The target was a MIP18 family-like domain-containing protein from Companilactobacillus, possibly a single domain of it: MDDKIMIIKNHLSEVIDPDMELDIINLGLIYDIELNQDICNIKMTMPTRSCQFGESITQNVIKAVEKIDFVSKCNLEMVWTPVWTKERMSKIARMTLGV

The starting binder was a nanobody of 124 residues: QVQLVESGGGLVQAGGSLKVSCAASGRTFSNLIMAWFRQAPGKEREFVSGIGRRGTAGYADSVKGRFTISRDNTKNTVSLQMDSLKPEDTAVYYCAAADPVFRSYGSSDDDIYWGQGTQVTVSS

This is the structural model for those sequences.
């Protein structure tokens, strides 16, 4: 595994969805992470377009990634295809939440 | 890399109690979702209980109300308190973890790390 991608994922794991009380990576909200030199491009989604915490979660993503010493800029793209379903959650997260 | 070591298994009479524990090492424990699974002889491994990083807990219907999962982030342990034990609870209990760092994005791929298991035997 790319060590820089692993570091980015570790920082992203600090971002919690307040409704589900789980990190966004186990929820399957991150669709792509790309690092071009010092610019990190992230594609992510939300369970619904009208999620109450969408703005706070996206701001927390940018803050978490831009703390990393080899990242100068985080570009975040909200994507809605493919549609998020609970099957994108980790198996342990699904079982813990009962879904 | 996460390493998981279970302890606390043993023999107990029906109606009794037992606590199993799992020590995690490697990555920062507070970032892990932790769970207990169990496997009885001749049966599939089944989910017992899980706990998220902030302490949100879930339970399989068969153990709800009898088992309590907890975590201690200062000791890097997750525990399962098992009360009102029944012979059908007899199984090898496995600690499991989901470490977000190793999760594949864009898919539902497995990212579960397993311990070696601890035997729990409930006599009638």
């Amino acid at each position: 595994m790319d060590d820089k991608i692993m570091i980015i994922k570790n920082h992203l794991s600090e971002v919690i969805d307040p409704d589900m009380e789980l990190d966004i990576i186990n929820l399957g909200l991150i669709y792509d992470i790309e690092l071009n030199q010092d610019i990190c491009n992230i594609k992510m989604t939300m369970p619904t377009r009208s999620c109450q915490f969408g703005e706070s979660i996206t701001q927390n993503v940018i803050k978490a990634v831009e703390k990393i010493d080899f990242v100068s800029k985080c570009n975040l793209e909200m994507v809605w295809t493919p549609v998020w379903t609970k099957e994108r959650m980790s198996k342990i997260a699904r079982m813990t939440l009962g879904v | 890399q996460v390493q998981l070591v279970e302890s606390g298994g043993g023999l107990v009479q029906a109606g009794g109690s037992l606590k199993v524990s799992c020590a995690a090492s490697g990555r920062t424990f507070s970032n892990l979702i932790m769970a207990w699974f169990r496997q009885a002889p001749g049966k599939e491994r089944e989910f017992v209980s899980g706990i998220g990083r902030r302490g949100t807990a879930g339970y399989a219907d068969s153990v709800k109300g009898r088992f309590t999962i907890s975590r201690d982030n200062t000791k890097n342990t997750v525990s399962l308190q098992m009360d009102s034990l029944k012979p059908e609870d007899t199984a090898v209990y496995y600690c499991a973890a989901a470490d977000p760092v190793f999760r594949s994005y864009g898919s539902s791929d497995d990212d579960i790390y397993w311990g070696q298991g601890t035997q729990v035997t409930v006599s009638s």

The site spanned the target's helical stretch from Met6 to Glu14, the segment from Ile16 to Ile33, and the region from Glu87 to Leu97. All three of the nanobody's binding loops (CDRs) reached it, along with its framework residues Phe37 and Phe47. Numbering runs sequentially along each chain and follows no antibody scheme. The structures were all modelled, so read every effect on binding as a prediction. Each mutant was compared with the template, the best design up to that point, and every swap was in the binder.

With Ala35Ile + Thr56Ile, predicted affinity fell sharply. In the template, Ala35 of CDR1 touched the target's Ile92, and Thr56 of CDR2 hydrogen-bonded to the target's Glu21. Isoleucine adds bulk at the first position and removes the hydroxyl at the second. Either could have hurt, but the mutant had no reliable docked structure to show which.

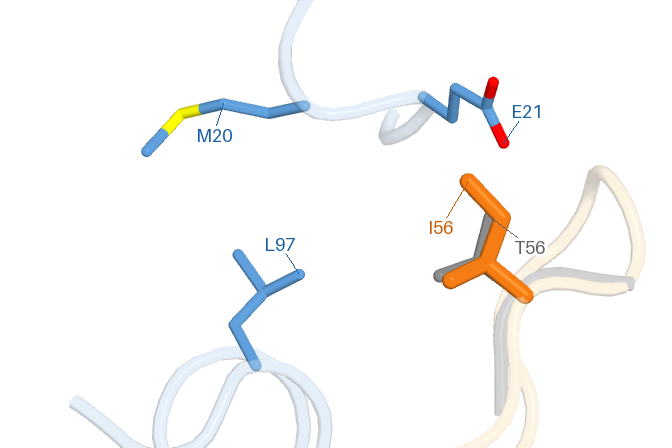
Thr56Ile, laid onto the earlier design's pose near the target's Met20, Glu21 and Leu97, with the old side chain gray, the new one orange and target residues blue. Only one of the repeated predictions is pictured each time, with dashes for its possible hydrogen bonds; only those that persist from model to model count as bonds in the text.

Ala98Val + Tyr105Phe, both in CDR3, left predicted binding about the same. Valine touched the target's Ile92 as alanine had. Phe105 kept the tyrosine's contacts with the target's Lys9, Ile30 and Ile33 and added Tyr31, which suggested that the hydroxyl was dispensable. The starting design remained the template.

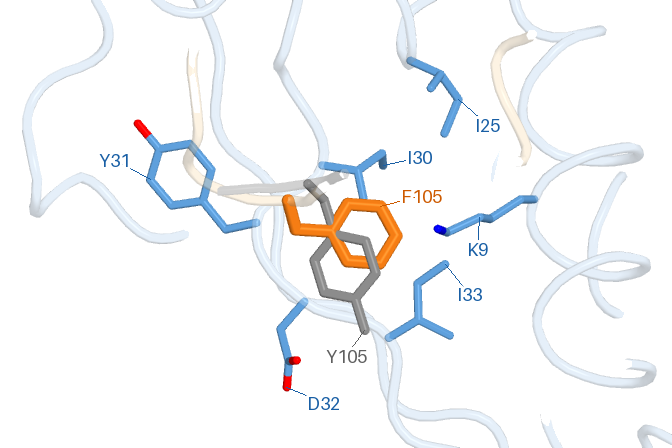
Tyr105Phe beside the target's Lys9, Ile25 and Ile30 through Ile33.

Ile33Leu + Tyr105Phe made the modelled interaction much stronger. In CDR1, Leu33 stayed against the target's Asn26, Ile92 and Ala93 but let go of Leu22. Phe105 again reached the target's Tyr31, and its backbone now hydrogen-bonded to Arg88. Leucine branches farther from the backbone than isoleucine and may have fitted more comfortably, although neither swap was tested alone. Both entered the template.

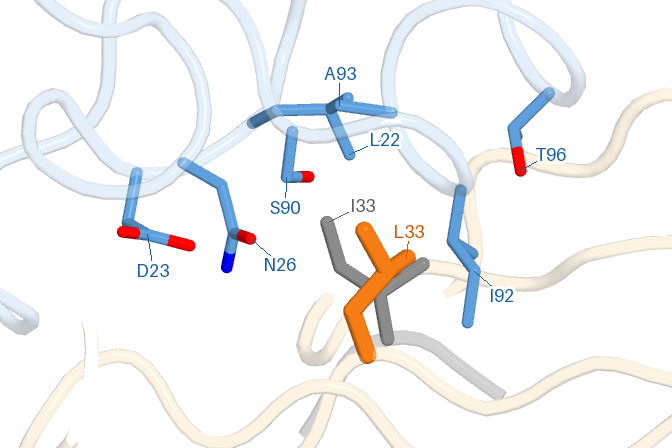
Ile33Leu among the target's Leu22, Asn26, Ile92 and Ala93.

Gly50Leu + Val101Glu came out far behind in the prediction. Gly50 of CDR2 had only grazed the target's Thr96, while Val101 of CDR3 had rested on its Met6, Lys9 and Asn10. The mutant could not be placed with confidence. Leucine may have lacked room, or glutamate may have put a charge where a small nonpolar group fitted better.

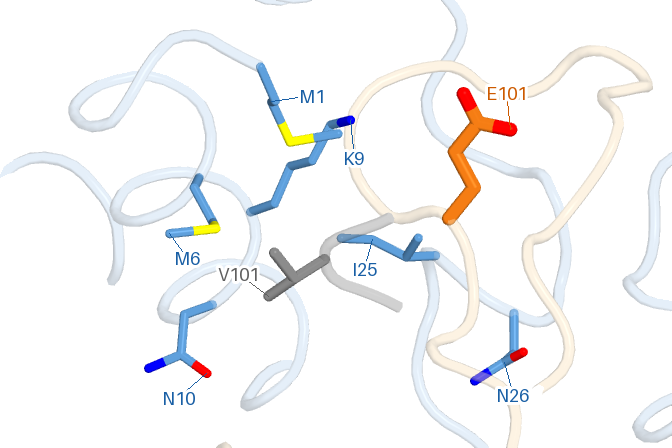
Val101Glu, laid onto the earlier design's pose near the target's Met6, Lys9 and Asn10.

Predicted binding was also much weaker for Gly58Ser + Arg103His. Gly58 of CDR2 had been at the margin of the target's Thr96. Arg103 of CDR3 had lain along the target's Ile25 and Ser90, hydrogen-bonding to the backbone of Ile25 and Arg88. A short, rigid histidine might fit that space poorly, and serine restricts the backbone more than glycine, but no dependable pose emerged to test either idea.

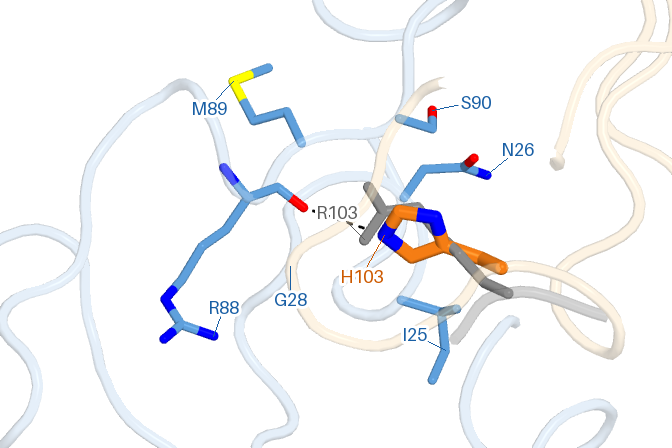
Arg103His near the target's Ile25, Asn26, Arg88 and Ser90.

The CDR1 pair Leu33Asn + Ala35Met scored far below the template in predicted affinity. Both original residues had touched the target's Ile92. Asparagine would offer that greasy side chain a polar amide, and methionine would need much more space than alanine. These were only plausible causes, since the mutant's placement was uncertain.

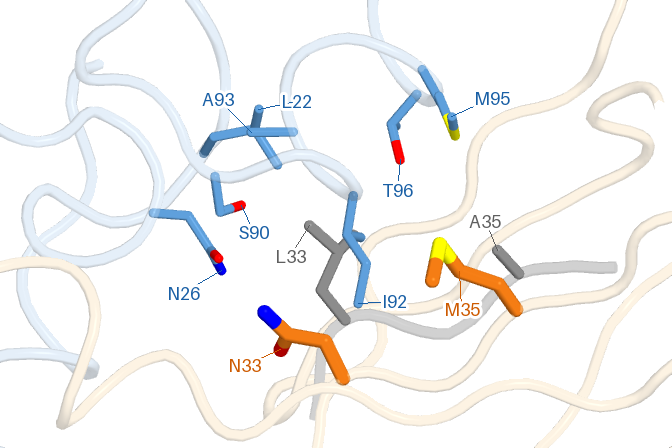
Leu33Asn + Ala35Met near the target's Asn26, Ile92, Ala93 and Met95.

Leu33Trp + Ser108Leu weakened the modelled interaction greatly. Tryptophan kept the leucine's partners and added the target's Leu22, Thr96 and Leu97. In CDR3, Leu108 settled against the target's Glu87 and Arg88, where serine had made little contact. Elsewhere, however, the binder's Phe37 lost the target's Ile92, Arg53 lost Ile16, and Thr56 lost its hydrogen bond to Glu21. The added bulk may have pushed the surfaces out of register, a reminder to look beyond the swapped residue.

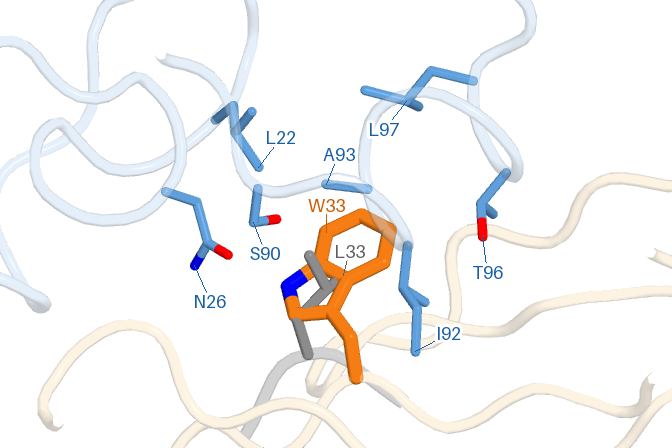
Leu33Trp among the target's Leu22, Asn26, Ile92, Thr96 and Leu97.

For Asn31Thr + Gly52Asn, predicted affinity fell a long way. Asn31 of CDR1 had hydrogen-bonded to the target's Asn10, which the shorter threonine hardly reached. In CDR2, Asn52 gained a hydrogen bond to the backbone of the target's Glu21 and leaned on Leu22, while the binder's Leu33 lost the target's Asn26. The new contacts apparently did not make up for the disruption.

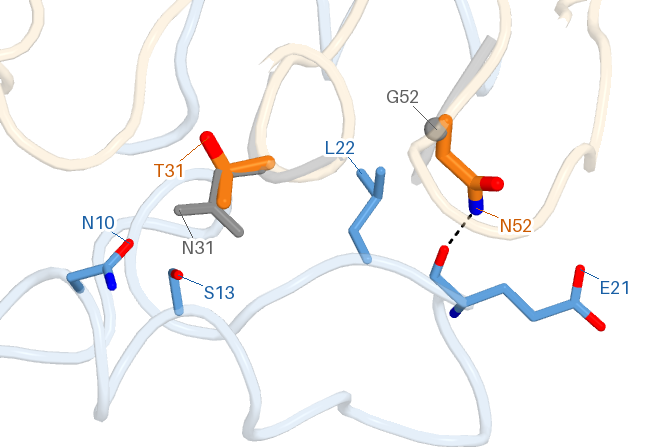
Asn31Thr + Gly52Asn with the target's Asn10, Ser13, Glu21 and Leu22.

Phe102Gly, alone in CDR3, gave weaker predicted binding. The ring had covered the target's Met6, whereas glycine held no lasting contact. Aromatic rings pair well with methionine, so the lost packing was a likely cause, perhaps together with a floppier loop.

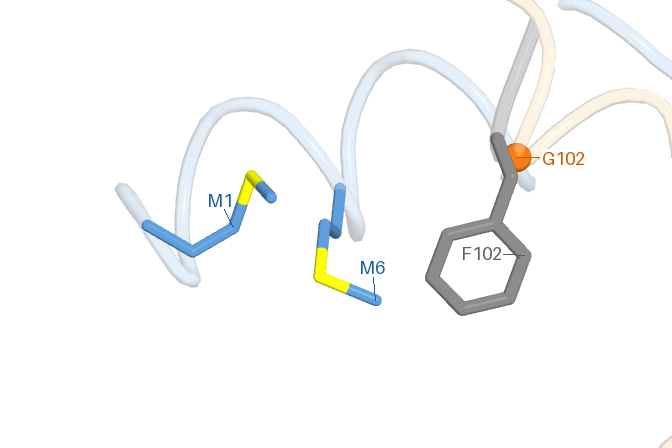
Phe102Gly beside the target's Met1 and Met6.

Gly50Ser + Asp110Tyr came out behind in the prediction. Ser50 made a new hydrogen bond to the target's Thr96. Asp110 of CDR3, though, had sat against the target's Ser90 and Lys91 and bonded to the backbone of Lys91, and tyrosine merely brushed that lysine. The binder's Phe37 also lost the target's Ile92. These losses may have outweighed the new bond.

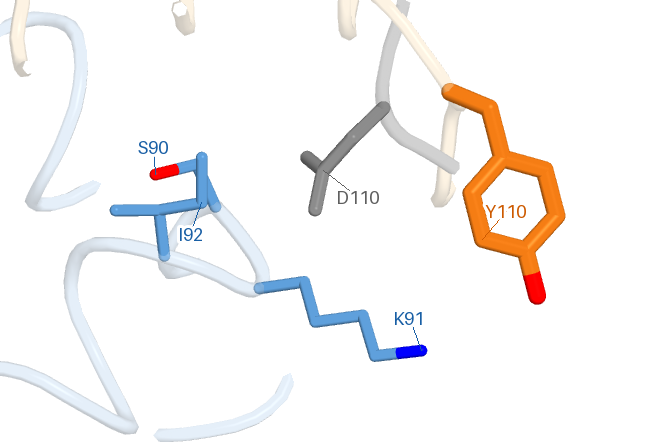
Asp110Tyr near the target's Ser90, Lys91 and Ile92.

With Leu33Phe + Ala57Lys, the modelled interaction got much weaker. Phe33 gained the target's Leu22 and Thr96 but lost Asn26, while position 57 in CDR2 remained peripheral. The binder's Phe37, Arg53 and Thr56 lost the same contacts as in the Trp33 mutant. That repetition suggested an aromatic ring was too large here, though both mutants carried a second swap.

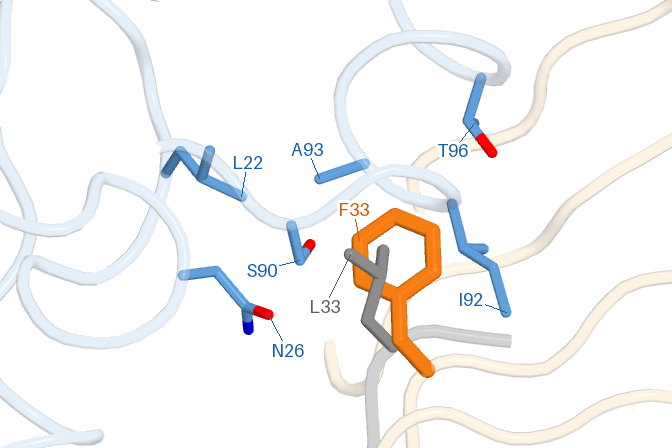
Leu33Phe among the target's Leu22, Asn26, Ile92, Ala93 and Thr96.

Predicted affinity rose with Arg103Leu. Leucine gave up the arginine's hydrogen bonds to the target's backbone, but kept its own backbone bond to the target's Lys9, stayed against Ile25 and Ser90, and added Asn26. Nearby, the binder's Asp109 formed a salt bridge with the target's Lys91 as Asp110 withdrew. Compact nonpolar packing may have served better than polar bonds, which come at the cost of shedding water. Leu103 was carried forward.

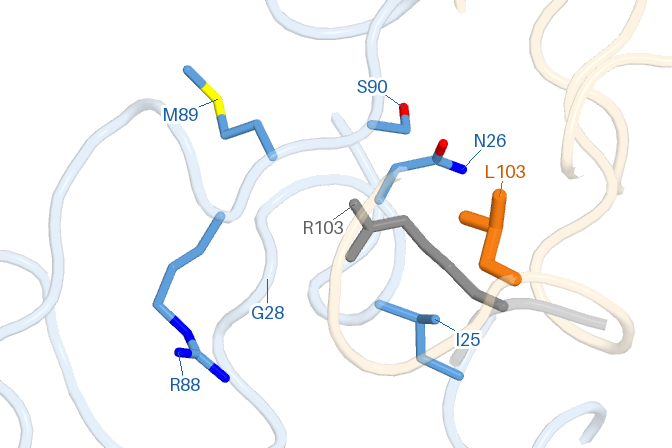
Arg103Leu among the target's Ile25, Asn26, Arg88 and Ser90.

Ala98Val + Leu103Arg scored about level with the new template in predicted binding. Val98 still touched the target's Ile92. Arginine recovered its bonds to the backbone of the target's Ile25 and Arg88, and the binder's Asp110 re-engaged, while Phe105 lost its bond to the target's Arg88. The contacts did not explain why restoring arginine cost nothing here; valine may have compensated, or leucine's advantage may have depended on its surroundings. Neither swap was kept.

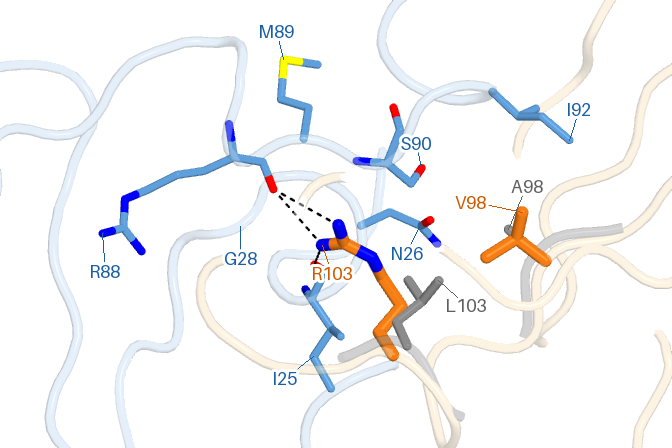
Ala98Val + Leu103Arg near the target's Ile25, Asn26, Arg88, Ser90 and Ile92.

Arg53His, in CDR2, left predicted affinity essentially unchanged. Histidine stayed on the target's Ile16 and traded a hydrogen bond to the backbone of Ser13 for one to Asp23, while the binder's Phe105 lost its bond to the target's Arg88. The position seemed to accept either polar partner, and the template kept arginine.

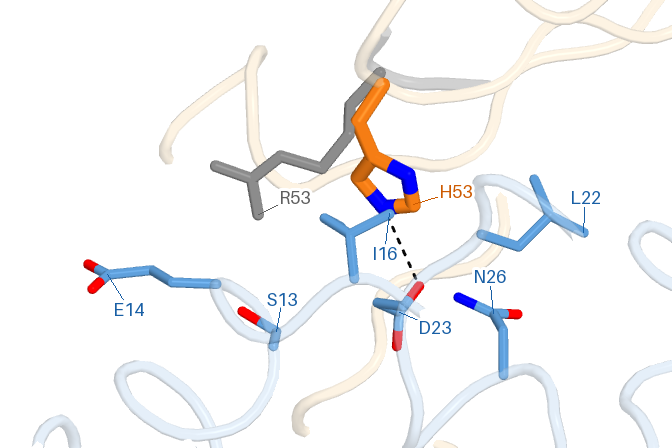
Arg53His near the target's Ser13, Ile16 and Asp23.

Gly50Tyr + Pro100Lys fell far behind in the prediction. Pro100 of CDR3 had nestled against the target's Ser13, Asp23 and Ile25, and the mutant yielded no trustworthy complex. Lysine would remove proline's rigidity and add a long, charged chain. Tyrosine was equally suspect, since every mutant that replaced Gly50 had lost ground, always with another swap present.

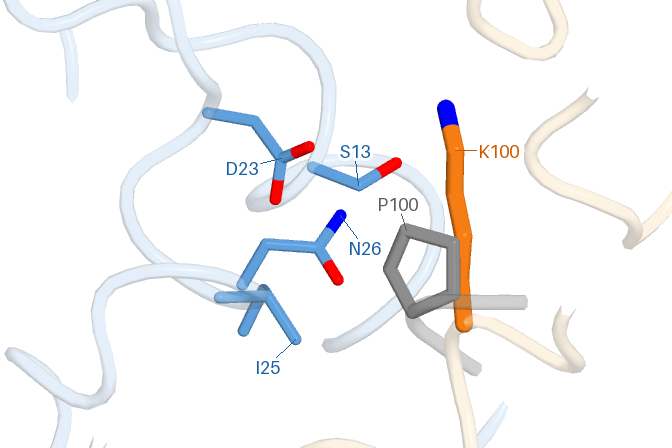
Pro100Lys near the target's Ser13, Asp23, Ile25 and Asn26.

Predicted binding was weaker for Ala35Gly + Ile112Phe. Without its methyl group, position 35 no longer held the target's Ile92. In CDR3, Phe112 touched the target's Lys91 and Ile92 just as isoleucine had, but the binder's Asp109 lost its salt bridge and Phe105 its backbone bond. A small cavity or a displaced loop could have been responsible.

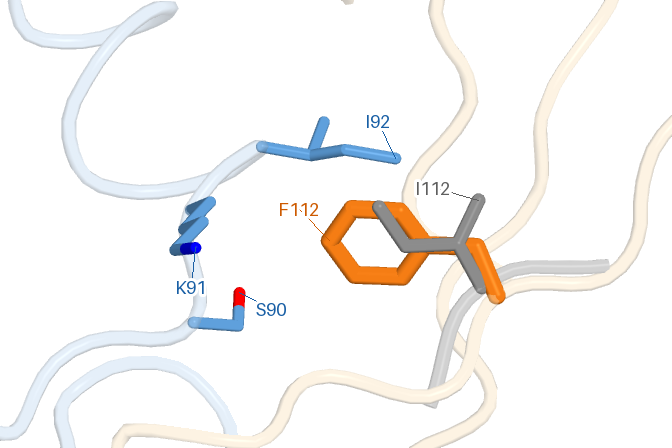
Ile112Phe beside the target's Ser90, Lys91 and Ile92.

Gly58Asn + Asp109Thr scored far below the template in predicted affinity, and no credible binding geometry was found. Threonine could not keep the aspartate's salt bridge to the target's Lys91. This was also the second severe drop involving Gly58, near the target's Thr96, so that position may have needed glycine's small size or flexibility.

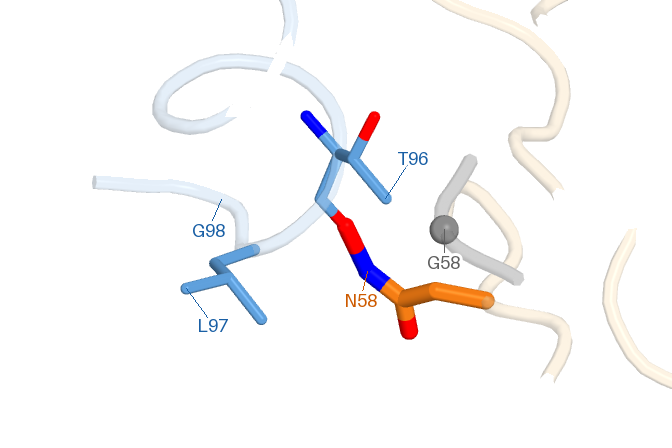
Gly58Asn near the target's Thr96, Leu97 and Gly98.

Thr56Lys + Asp109Phe made the modelled interaction stronger. Lys56 gave up the threonine's hydrogen bond to the target's Glu21 and instead lay along Glu21 and Leu22, bringing a positive charge near an acidic residue. Phe109 replaced the salt bridge with packing against the target's Lys91, whose long hydrocarbon stem suits a ring. The credit could not be divided, but neither polar link proved essential. Both swaps were kept.

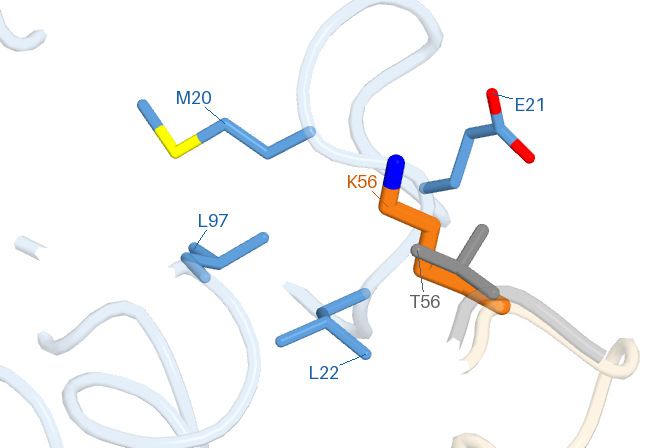
Thr56Lys near the target's Met20, Glu21, Leu22 and Leu97.

That mutant was the best design overall. It carried Ile33Leu + Thr56Lys + Arg103Leu + Tyr105Phe + Asp109Phe, with a confidently modelled interface and far stronger predicted binding than the start: QVQLVESGGGLVQAGGSLKVSCAASGRTFSNLLMAWFRQAPGKEREFVSGIGRRGKAGYADSVKGRFTISRDNTKNTVSLQMDSLKPEDTAVYYCAAADPVFLSFGSSFDDIYWGQGTQVTVSS

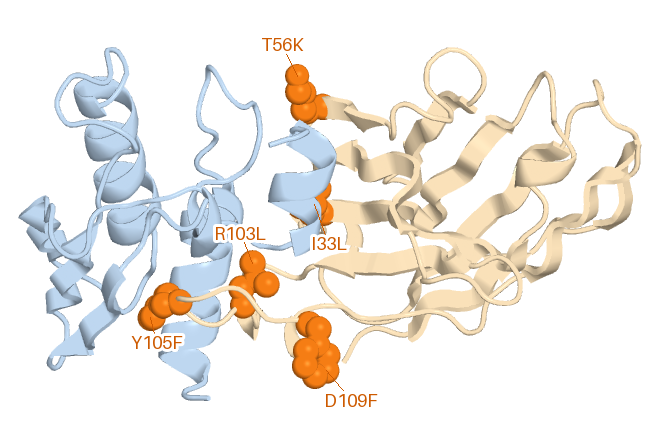
The final complex, with the target pale blue, the binder pale orange and the side chains that differ from the start as orange spheres.

The predictions favored a closely fitted nonpolar cover for the target's Ile92 and Met95, supplied by the binder's Leu33, Ala35, Phe37, Phe47 and Ile112. In CDR3, they favored Pro100 and Leu103 against the target's Ile25, Val101 and Phe102 on Met6, and Phe105 by Ile30 and Tyr31. Around that core, the preferred design had Asn31 bonding to the target's Asn10, arginine (or, about equally, histidine) at 53 beside Ile16, and Lys56 and Phe109 lying against Glu21 and Lys91 respectively.

The clearest thing to avoid was stripping the ring from the binder's position 102. Judging from paired swaps, the predictions also disfavored aromatic or polar residues at 33, resizing Ala35, shortening Asn31, putting charges at 100 or 101, and replacing the glycines at 50, 52 and 58. Overall they favored side chains that fitted the available space while leaving neighbouring contacts in place.